# Nanobody changes against a Mesorhizobium helix-turn-helix type 11 domain protein

Target, a helix-turn-helix type 11 domain-containing protein from Mesorhizobium: MPGLREAKTFEVLTALGDHEVTTAQKLAARVKVSERTIYRYIRDLRSAGAPILSEAGLGYQLRKRGSSNG
Starting binder, a nanobody (VHH): QVQLQESGGGLVQAGGSLRLSCAASGRTSSLNTMGWFRQAPGKEREFVTAINLSVGITNYADSVKGRFTISRDNAKNTAYLQMNSLKPEDTAVYYCAGLDKGATGFYDRPSYWGQGTQVTVSS

Predicted complex (target, then binder):
Amino acid sequence: MPGLREAKTFEVLTALGDHEVTTAQKLAARVKVSERTIYRYIRDLRSAGAPILSEAGLGYQLRKRGSSNG
Amino acid sequence: QVQLQESGGGLVQAGGSLRLSCAASGRTSSLNTMGWFRQAPGKEREFVTAINLSVGITNYADSVKGRFTISRDNAKNTAYLQMNSLKPEDTAVYYCAGLDKGATGFYDRPSYWGQGTQVTVSS
Repeated sequence: MPGLREAKTFEVLTALGDHEVTTAQKLAARVKVSERTIYRYIRDLRSAGAPILSEAGLGYQLRKRGSSNG
Repeated sequence: QVQLQESGGGLVQAGGSLRLSCAASGRTSSLNTMGWFRQAPGKEREFVTAINLSVGITNYADSVKGRFTISRDNAKNTAYLQMNSLKPEDTAVYYCAGLDKGATGFYDRPSYWGQGTQVTVSS
């Protein structure tokens, strides 16, 4: 298994995979972590290259990327 | 509906390499994640690796880090697993798995499973 933080961080990425705006609160509930932990995971994902947009008062959104091989 | 088909399994000596492929067909635009699980006889199915299809971020079980590499070709709707430095404990049926966009729970309940391909590593 990957470490717990790594696994949960990847789960946040999958939850953003529909490219819809999602609040930190909703992400926290889905992944079963605190909202503070979500802020940490978003930072980690951005550092790994995920193009996550912050929408003030609305939440987070993974920007669409067409046929990227990553 | 997404169908997943694995290929590339077989018999290999310890220290050897194999490359697995998983081709997705059907409504492949609904997938956001592909990856691999494995199950040895008498053991629980375990996570091996995953790749996010949109951004290419990967995740690995600790037991395979540094030896296995997942990659993807979005144009072919195919994920690949390069397995190097194989050990007898890597012997298992390897299952491709996929997850629909916006879903969670890949480690527990992926949306789609392949039929599996046998990998046998002899000592």

Both chains are numbered sequentially from the first residue shown. The structures and the binding outcomes below all came from a structure prediction model, not from experiments, so whether any of these designs really binds is unknown.

The modelled site centers on the target's helix around Glu6, Phe10, Leu13 and Thr14, with its N-terminal Met1 and Pro2 alongside. In the starting design, CDR2 covered Phe10 and Leu13 with Ala50, Asn52, Val55 and Ile57. From CDR3, Tyr107 lay against Pro2, Ala7 and Glu11. CDR1 added Thr33 against Phe10 and an Asn32 side-chain hydrogen bond to the backbone of Thr14. Framework Lys65 formed a salt bridge with Glu6. Each variant below was built on the working design, meaning the best one so far.

## p.Leu53Tyr + p.Ser54Leu

Both changes sat in CDR2. Leu53 had no steady contact with the target, and Ser54 only brushed the target's His19 and Arg65.

The modelled interface deteriorated, so neither change was kept. Tyr53 still found no steady partner, while Leu54 gained packing against His19 and Leu62. That extra contact should have helped, if anything, so the contacts do not explain the loss.

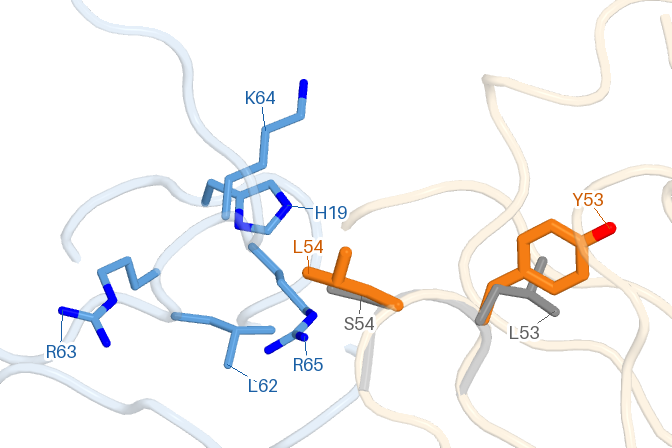
Close-up of p.Leu53Tyr and p.Ser54Leu near target His19, Leu62 and Arg65, with the old side chains gray, the new ones orange and the target's residues blue. Here and below, any dashes link polar atoms that lie close in one sampled model; the discussion ignores those that don't recur across predictions.

## p.Asn52His + p.Lys101Leu

Asn52 in CDR2 packed against the target's Leu13. Lys101 in CDR3 lay over Gly17 and Asp18.

Predicted affinity held about level, and the working design stayed as it was. His52 and Leu101 kept the same partners as the residues they replaced, and binder Val55 picked up contact with Leu62. The preserved contacts probably account for the small effect, although a pair of changes can also hide opposing ones.

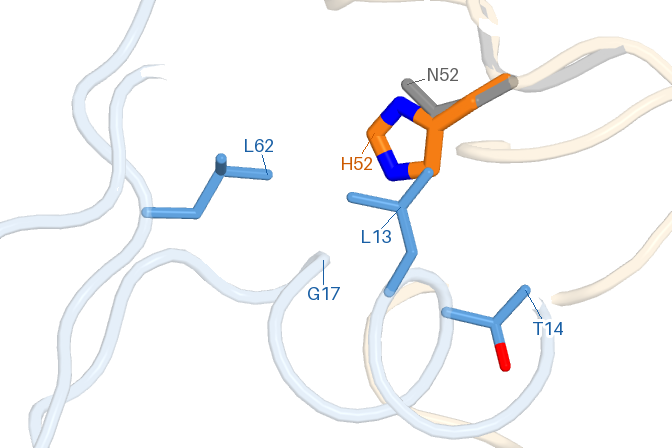
Close-up of p.Asn52His beside target Leu13, Thr14, Gly17 and Leu62.

## p.Val55Ile + p.Tyr107Phe

Val55 in CDR2 packed against the target's Leu13 and Pro51. Tyr107 in CDR3 rested on Pro2, Ala7 and Glu11. Both replacements were conservative: one added a methylene group, the other removed a hydroxyl.

Predicted affinity fell sharply, and both changes were dropped. Yet Phe107 kept all of tyrosine's partners and added Phe10, while Ile55 held Leu13 and exchanged Pro51 for Ala50 and Arg65. The contacts give no clear reason for so large a drop, and the pair cannot show which change was responsible.

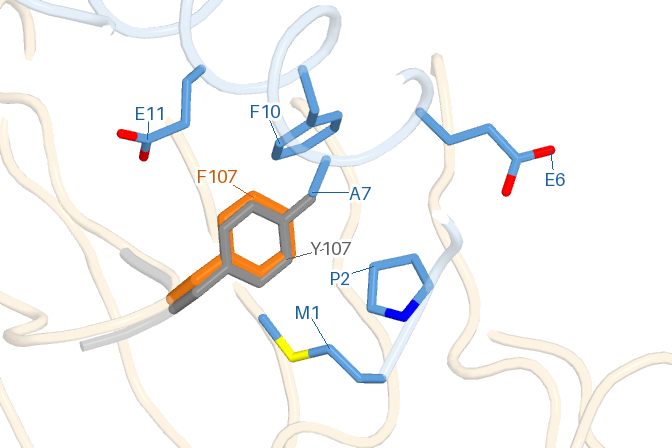
Close-up of p.Tyr107Phe among target Met1, Pro2, Glu6, Ala7, Phe10 and Glu11.

## p.Thr58Ala + p.Gly105Asn

Thr58 in CDR2 made only marginal contact with the target's Phe10. Gly105 in CDR3 used its backbone to hydrogen bond with Glu11.

The modelled interface improved, and both changes were carried forward. Ala58 touched Phe10 as lightly as threonine had, whereas Asn105 still hydrogen bonded with Glu11. Some binder contacts were lost elsewhere, including backbone hydrogen bonds from Gly102 and Phe106, while the Asn59 side chain gained one to the backbone of Glu6. A polar side chain facing an acidic one is a plausible benefit, but the two changes were not separated.

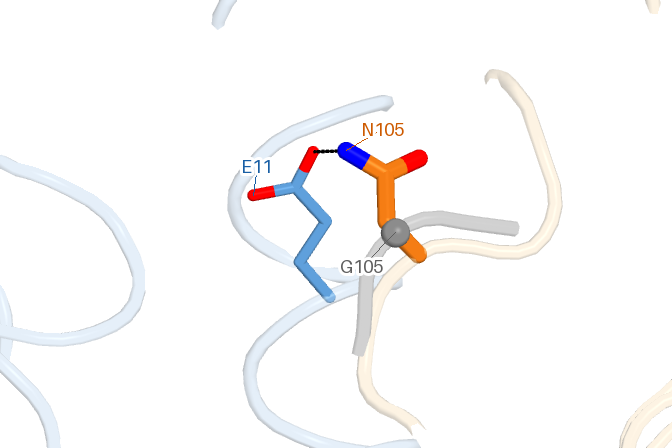
Close-up of p.Gly105Asn beside target Glu11.

## p.Tyr107Leu

In the new working design, Tyr107 reached the target's Met1, Pro2, Ala7, Phe10 and Glu11. This single change replaced its aromatic ring with a smaller aliphatic side chain.

Predicted affinity fell steeply, and Tyr107 was retained. Leu107 held on to Pro2 alone, and the Asn59 hydrogen bond to the backbone of Glu6 disappeared. The likely reason is size: leucine was too small to cover the surface that tyrosine had spanned.

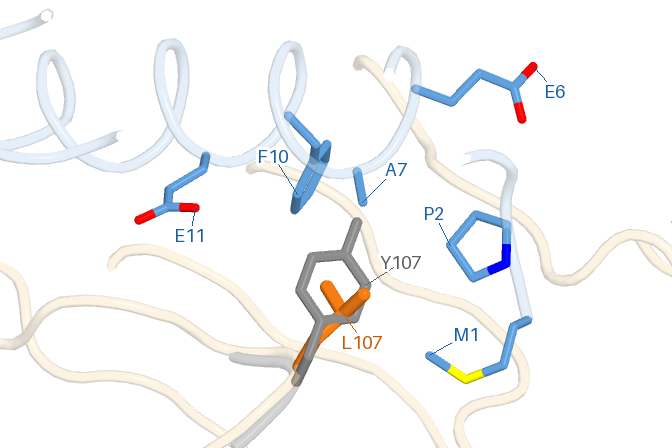
Close-up of p.Tyr107Leu near target Met1, Pro2, Ala7, Phe10 and Glu11.

## p.Ser54Arg

Ser54 in CDR2 had only light contact with the target's His19, Leu62 and Arg65. The change put a long, positively charged side chain there.

The modelled interface deteriorated, and serine stayed. Arg54 made equally light contact with Gly17, His19 and Leu62, though binder Asn52 gained packing against Phe10. Charge is the probable problem, because this part of the target already carries Arg63, Lys64 and Arg65.

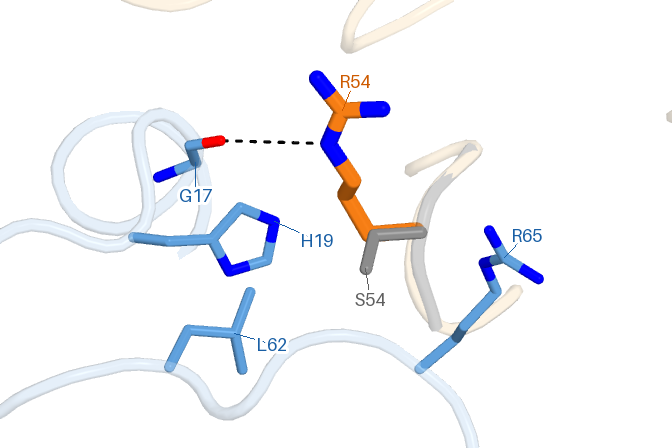
Close-up of p.Ser54Arg near target Gly17, His19, Leu62 and Arg65.

## p.Thr33Ile

Thr33 in CDR1 packed against the target's Phe10. Isoleucine is similarly branched but has no hydroxyl and is more hydrophobic.

Predicted affinity rose, and Ile33 joined the working design. It kept the contact with Phe10, and the gain came even though the Asn59 hydrogen bond to the backbone of Glu6 was lost. A greasier side chain against an aromatic ring is the likely reason, and here the change was tested alone.

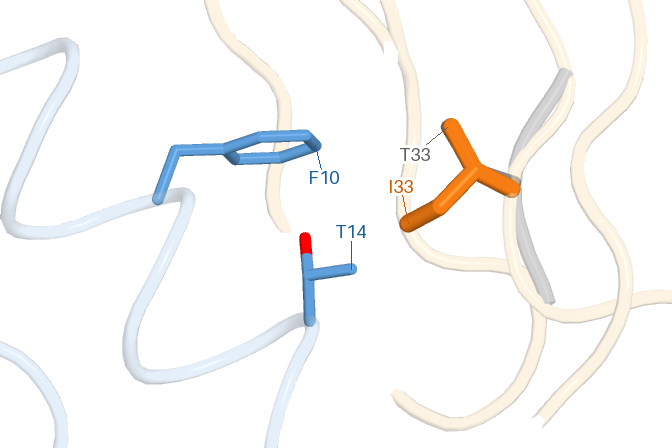
Close-up of p.Thr33Ile beside target Phe10 and Thr14.

## p.Tyr107Ile

Tyr107 now packed against the target's Met1, Pro2 and Ala7. The change tried a branched aliphatic residue in its place.

Predicted affinity dropped far below that of the working design, which kept its tyrosine. Ile107 retained only a faint contact with Ala7. Nearby, Phe47 and Ala61 came away from Met1, and Asn59 from Pro2. Ile107 was probably too small to hold the target's N-terminal residues against the binder.

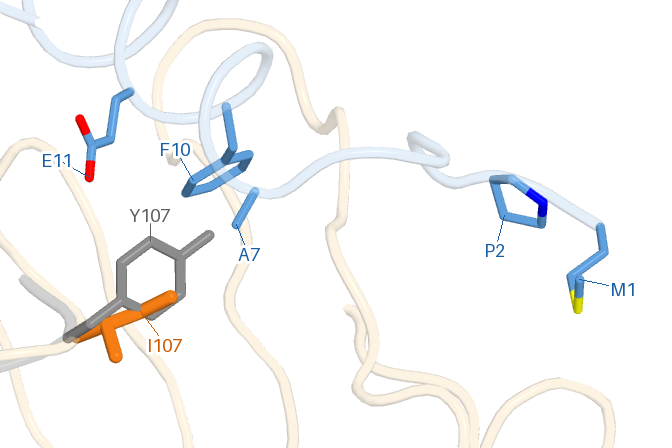
Close-up of p.Tyr107Ile near target Met1, Pro2, Ala7, Phe10 and Glu11.

## p.Ser54Arg + p.Tyr107Phe

This variant combined two replacements already seen in other settings. Ser54 lightly touched the target's His19, Leu62, Arg63 and Arg65, and Tyr107 packed against Met1, Pro2 and Ala7.

The modelled interface deteriorated severely, and neither change was kept. Arg54 again made only light contacts, this time with Gly17, His19, Leu62 and Arg65. Phe107 kept Pro2 and Ala7 and gained Phe10, but lost Met1, as did Phe47. Extra positive charge beside Arg65 probably contributed, though the share due to Phe107 remains unresolved.

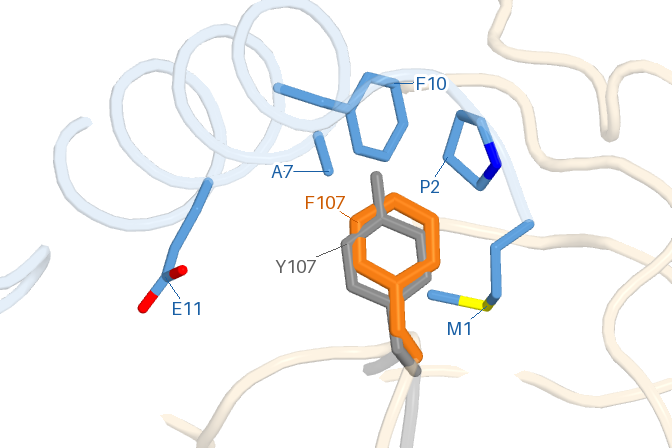
Close-up of p.Tyr107Phe near target Met1, Pro2, Ala7, Phe10 and Glu11.

## p.Val55Arg + p.Tyr107Gln

Val55 packed against the target's Leu13, Pro51 and Leu62, while Tyr107 covered Met1, Pro2 and Ala7. Both changes put polar side chains where hydrophobic contact had dominated.

Predicted affinity collapsed, and the working design was unchanged. The model no longer settled on a reliable placement for the binder, so no new contacts can be read. Losing hydrophobic packing at two places is the probable cause, with the blame undivided.

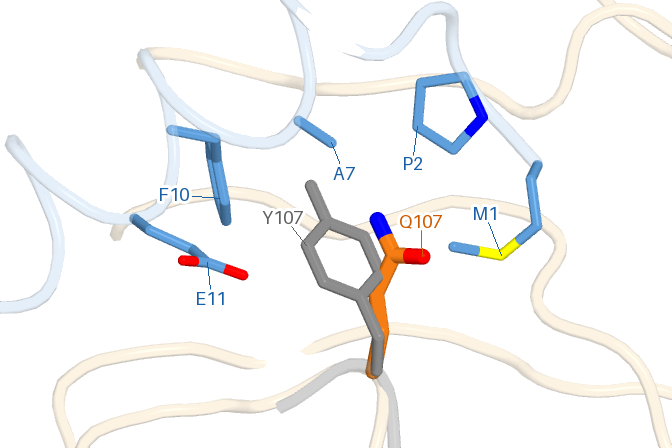
Close-up of p.Tyr107Gln, with the variant laid onto the earlier design's pose, near target Met1, Pro2, Ala7, Phe10 and Glu11.

## p.Ala50Met

Ala50, at the start of CDR2, sat directly against the target's Phe10. Methionine stays hydrophobic but is much larger.

Predicted affinity fell drastically, and alanine was kept. Once more the model gave no dependable binding arrangement, so the new contacts are unknown. Since hydrophobic character was preserved, excess bulk is the likeliest explanation.

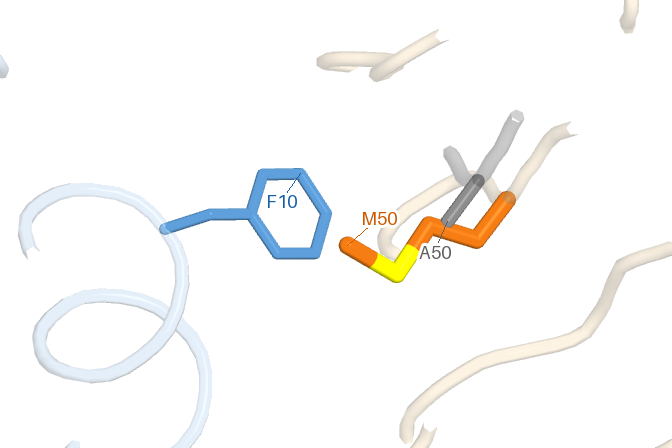
Close-up of p.Ala50Met beside target Phe10.

## p.Ser54Phe + p.Asn59Val

Both changes were in CDR2. Ser54 made slight contact with the target's His19, Leu62, Arg63 and Arg65, and Asn59 packed against Pro2 and Phe10.

The modelled interface improved, and both changes entered the working design. Phe54 packed against His19, Leu62 and Lys64, while Val59 kept Pro2 and Phe10 and added Glu6. The Tyr107 side chain also gained a hydrogen bond to the backbone of Ala7, and Val55 lost Pro51. Greater hydrophobic contact fits the gain, but this pair alone cannot apportion it.

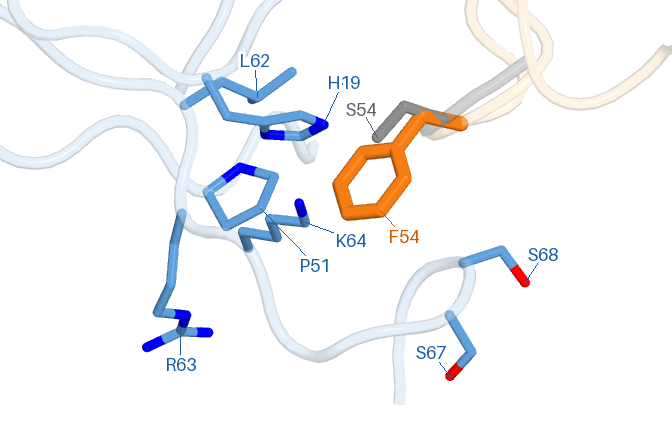
Close-up of p.Ser54Phe near target His19, Pro51, Leu62, Arg63 and Lys64.

## p.Phe54Gly

This variant took the newly placed Phe54, with its packing against the target's His19, Leu62 and Lys64, and removed the side chain entirely.

Predicted affinity was essentially unchanged, so the working design kept Phe54. Gly54 only skimmed Arg65, while Val55 recovered its contact with Pro51. That recovery may have offset the lost ring. Phe54 therefore seems to have added little by itself in this setting, despite its visible contacts.

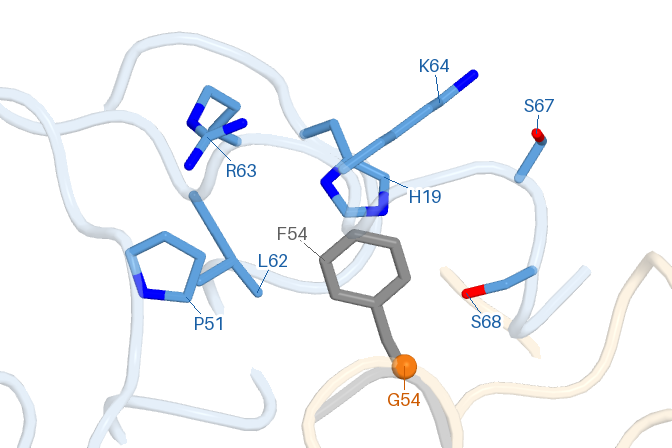
Close-up of p.Phe54Gly near target His19, Pro51, Leu62, Arg63 and Lys64.

## p.Asn32Val + p.Leu99Ala

The Asn32 side chain in CDR1 hydrogen bonded to the backbone of the target's Thr14. Leu99 in CDR3 touched the same threonine only lightly.

The modelled interface deteriorated, and both original residues stayed. Neither Val32 nor Ala99 kept a steady contact, although Asn52 gained one with Phe10. Valine's side chain cannot hydrogen bond, which probably hurt, but the trimmed Leu99 may have contributed too.

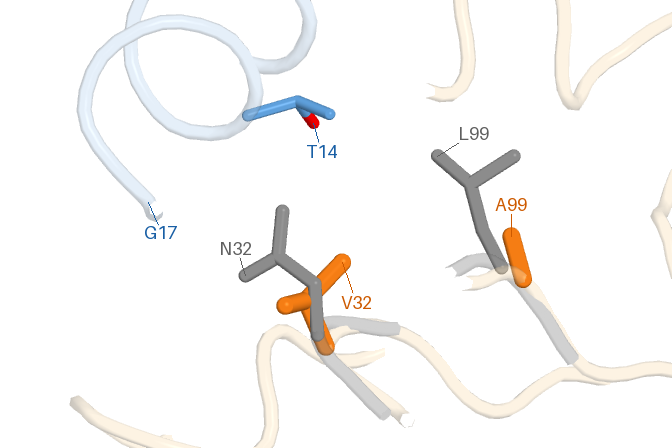
Close-up of p.Asn32Val and p.Leu99Ala near target Thr14 and Gly17.

## p.Thr58Ala reworked as p.Ala58Phe + p.Tyr107Lys

Ala58 lightly touched the target's Phe10. Tyr107 packed against Met1, Pro2, Ala7 and Glu11, with its side chain hydrogen bonded to the backbone of Ala7.

Predicted affinity fell very sharply, and neither change was adopted. Phe58 gained contacts with Met1, Pro2 and Gly3, plus backbone hydrogen bonds with Pro2 and Leu4. Lys107, however, barely reached Ala7, and Phe47 and Val59 lost Pro2. The new contacts did not make up for the losses, perhaps because lysine is a poor substitute for an aromatic ring on a largely hydrophobic patch.

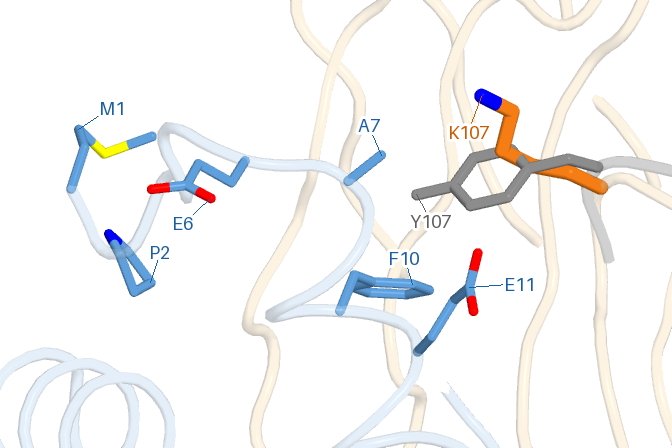
Close-up of p.Tyr107Lys near target Met1, Pro2, Glu6, Ala7, Phe10 and Glu11.

## p.Tyr107Met

Tyr107 had the same packing and hydrogen bond as before. This change offered a long, flexible, hydrophobic side chain without a ring.

Predicted affinity stayed about the same, and tyrosine remained in the working design. Met107 lost the hydrogen bond and its contacts with Met1 and Glu11, but kept Pro2 and Ala7. Asp62 gained packing against Pro2, and Asn105 a hydrogen bond with Glu11. Methionine's length and hydrophobicity probably preserved enough of the contact.

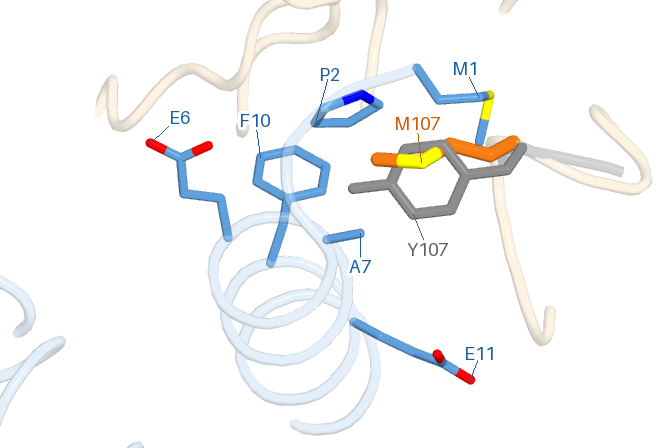
Close-up of p.Tyr107Met near target Met1, Pro2, Glu6, Ala7, Phe10 and Glu11.

## p.Asn32Ser + p.Tyr107Thr

Asn32 still hydrogen bonded through its side chain to the backbone of the target's Thr14, and Tyr107 still covered Met1, Pro2, Ala7 and Glu11. Both changes shortened the side chain.

The modelled interface deteriorated drastically, and the working design stood. Ser32 only grazed Thr14, and Thr107 had no steady partner. Threonine was probably too short to replace tyrosine's packing, although the weakened Asn32 contact may have added to the loss.

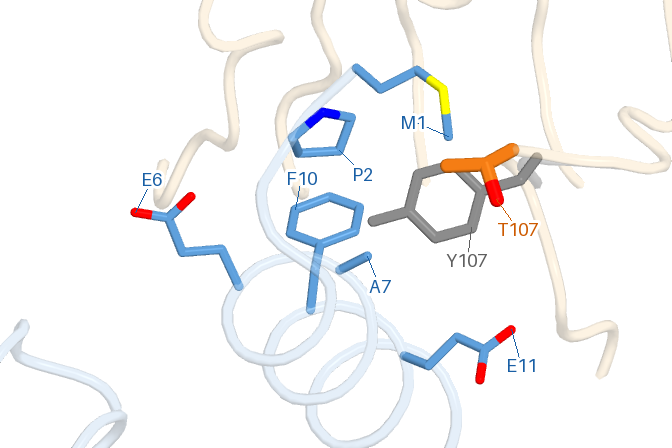
Close-up of p.Tyr107Thr near target Met1, Pro2, Glu6, Ala7, Phe10 and Glu11.

## The final design

The best design overall carried p.Thr33Ile, p.Ser54Phe, p.Thr58Ala, p.Asn59Val and p.Gly105Asn. Its predicted affinity was far above that of the starting nanobody, and the model placed it with confidence.

Final binder: QVQLQESGGGLVQAGGSLRLSCAASGRTSSLNIMGWFRQAPGKEREFVTAINLFVGIAVYADSVKGRFTISRDNAKNTAYLQMNSLKPEDTAVYYCAGLDKGATNFYDRPSYWGQGTQVTVSS

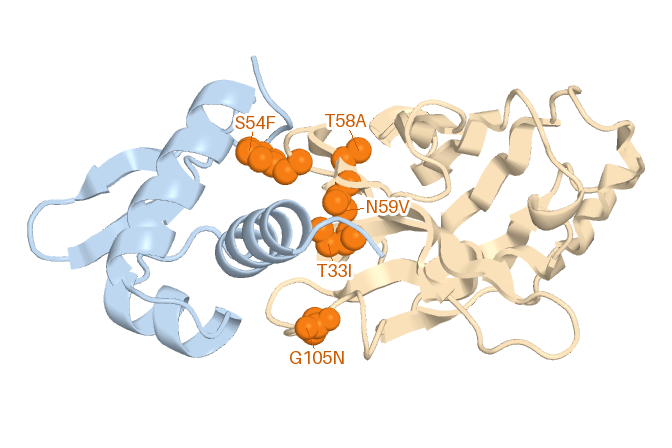
The whole final complex, with the target pale blue, the binder pale orange and the side chains that differ from the start shown as orange spheres.

## What this target wants from a binder

The predictions favor a hydrophobic surface over the target's Phe10 and Leu13, extended to Met1 and Pro2. Position 107 was the most sensitive place tested. Tyrosine served well there and methionine did about as well, while leucine and isoleucine alone were much worse. Phenylalanine, glutamine, lysine and threonine also appeared in much weaker variants, but always beside a second change.

Against Phe10, the predictions favor isoleucine at position 33 and a small alanine at position 50, where methionine was badly tolerated. Valine at position 59 looks promising, though it was never tested apart from Phe54. Asn105 likewise arrived with Ala58, and its hydrogen bond with Glu11 was not among the final design's contacts, so its value is uncertain.

Position 54 appears forgiving of phenylalanine or glycine, but arginine is best avoided near the target's own basic residues. Keeping Asn32 for its hydrogen bond to the backbone of Thr14 seems prudent, as both variants that lost it were weaker, each with another change present. Lys65, which was never varied, kept its salt bridge with Glu6 and is a sensible residue to leave alone.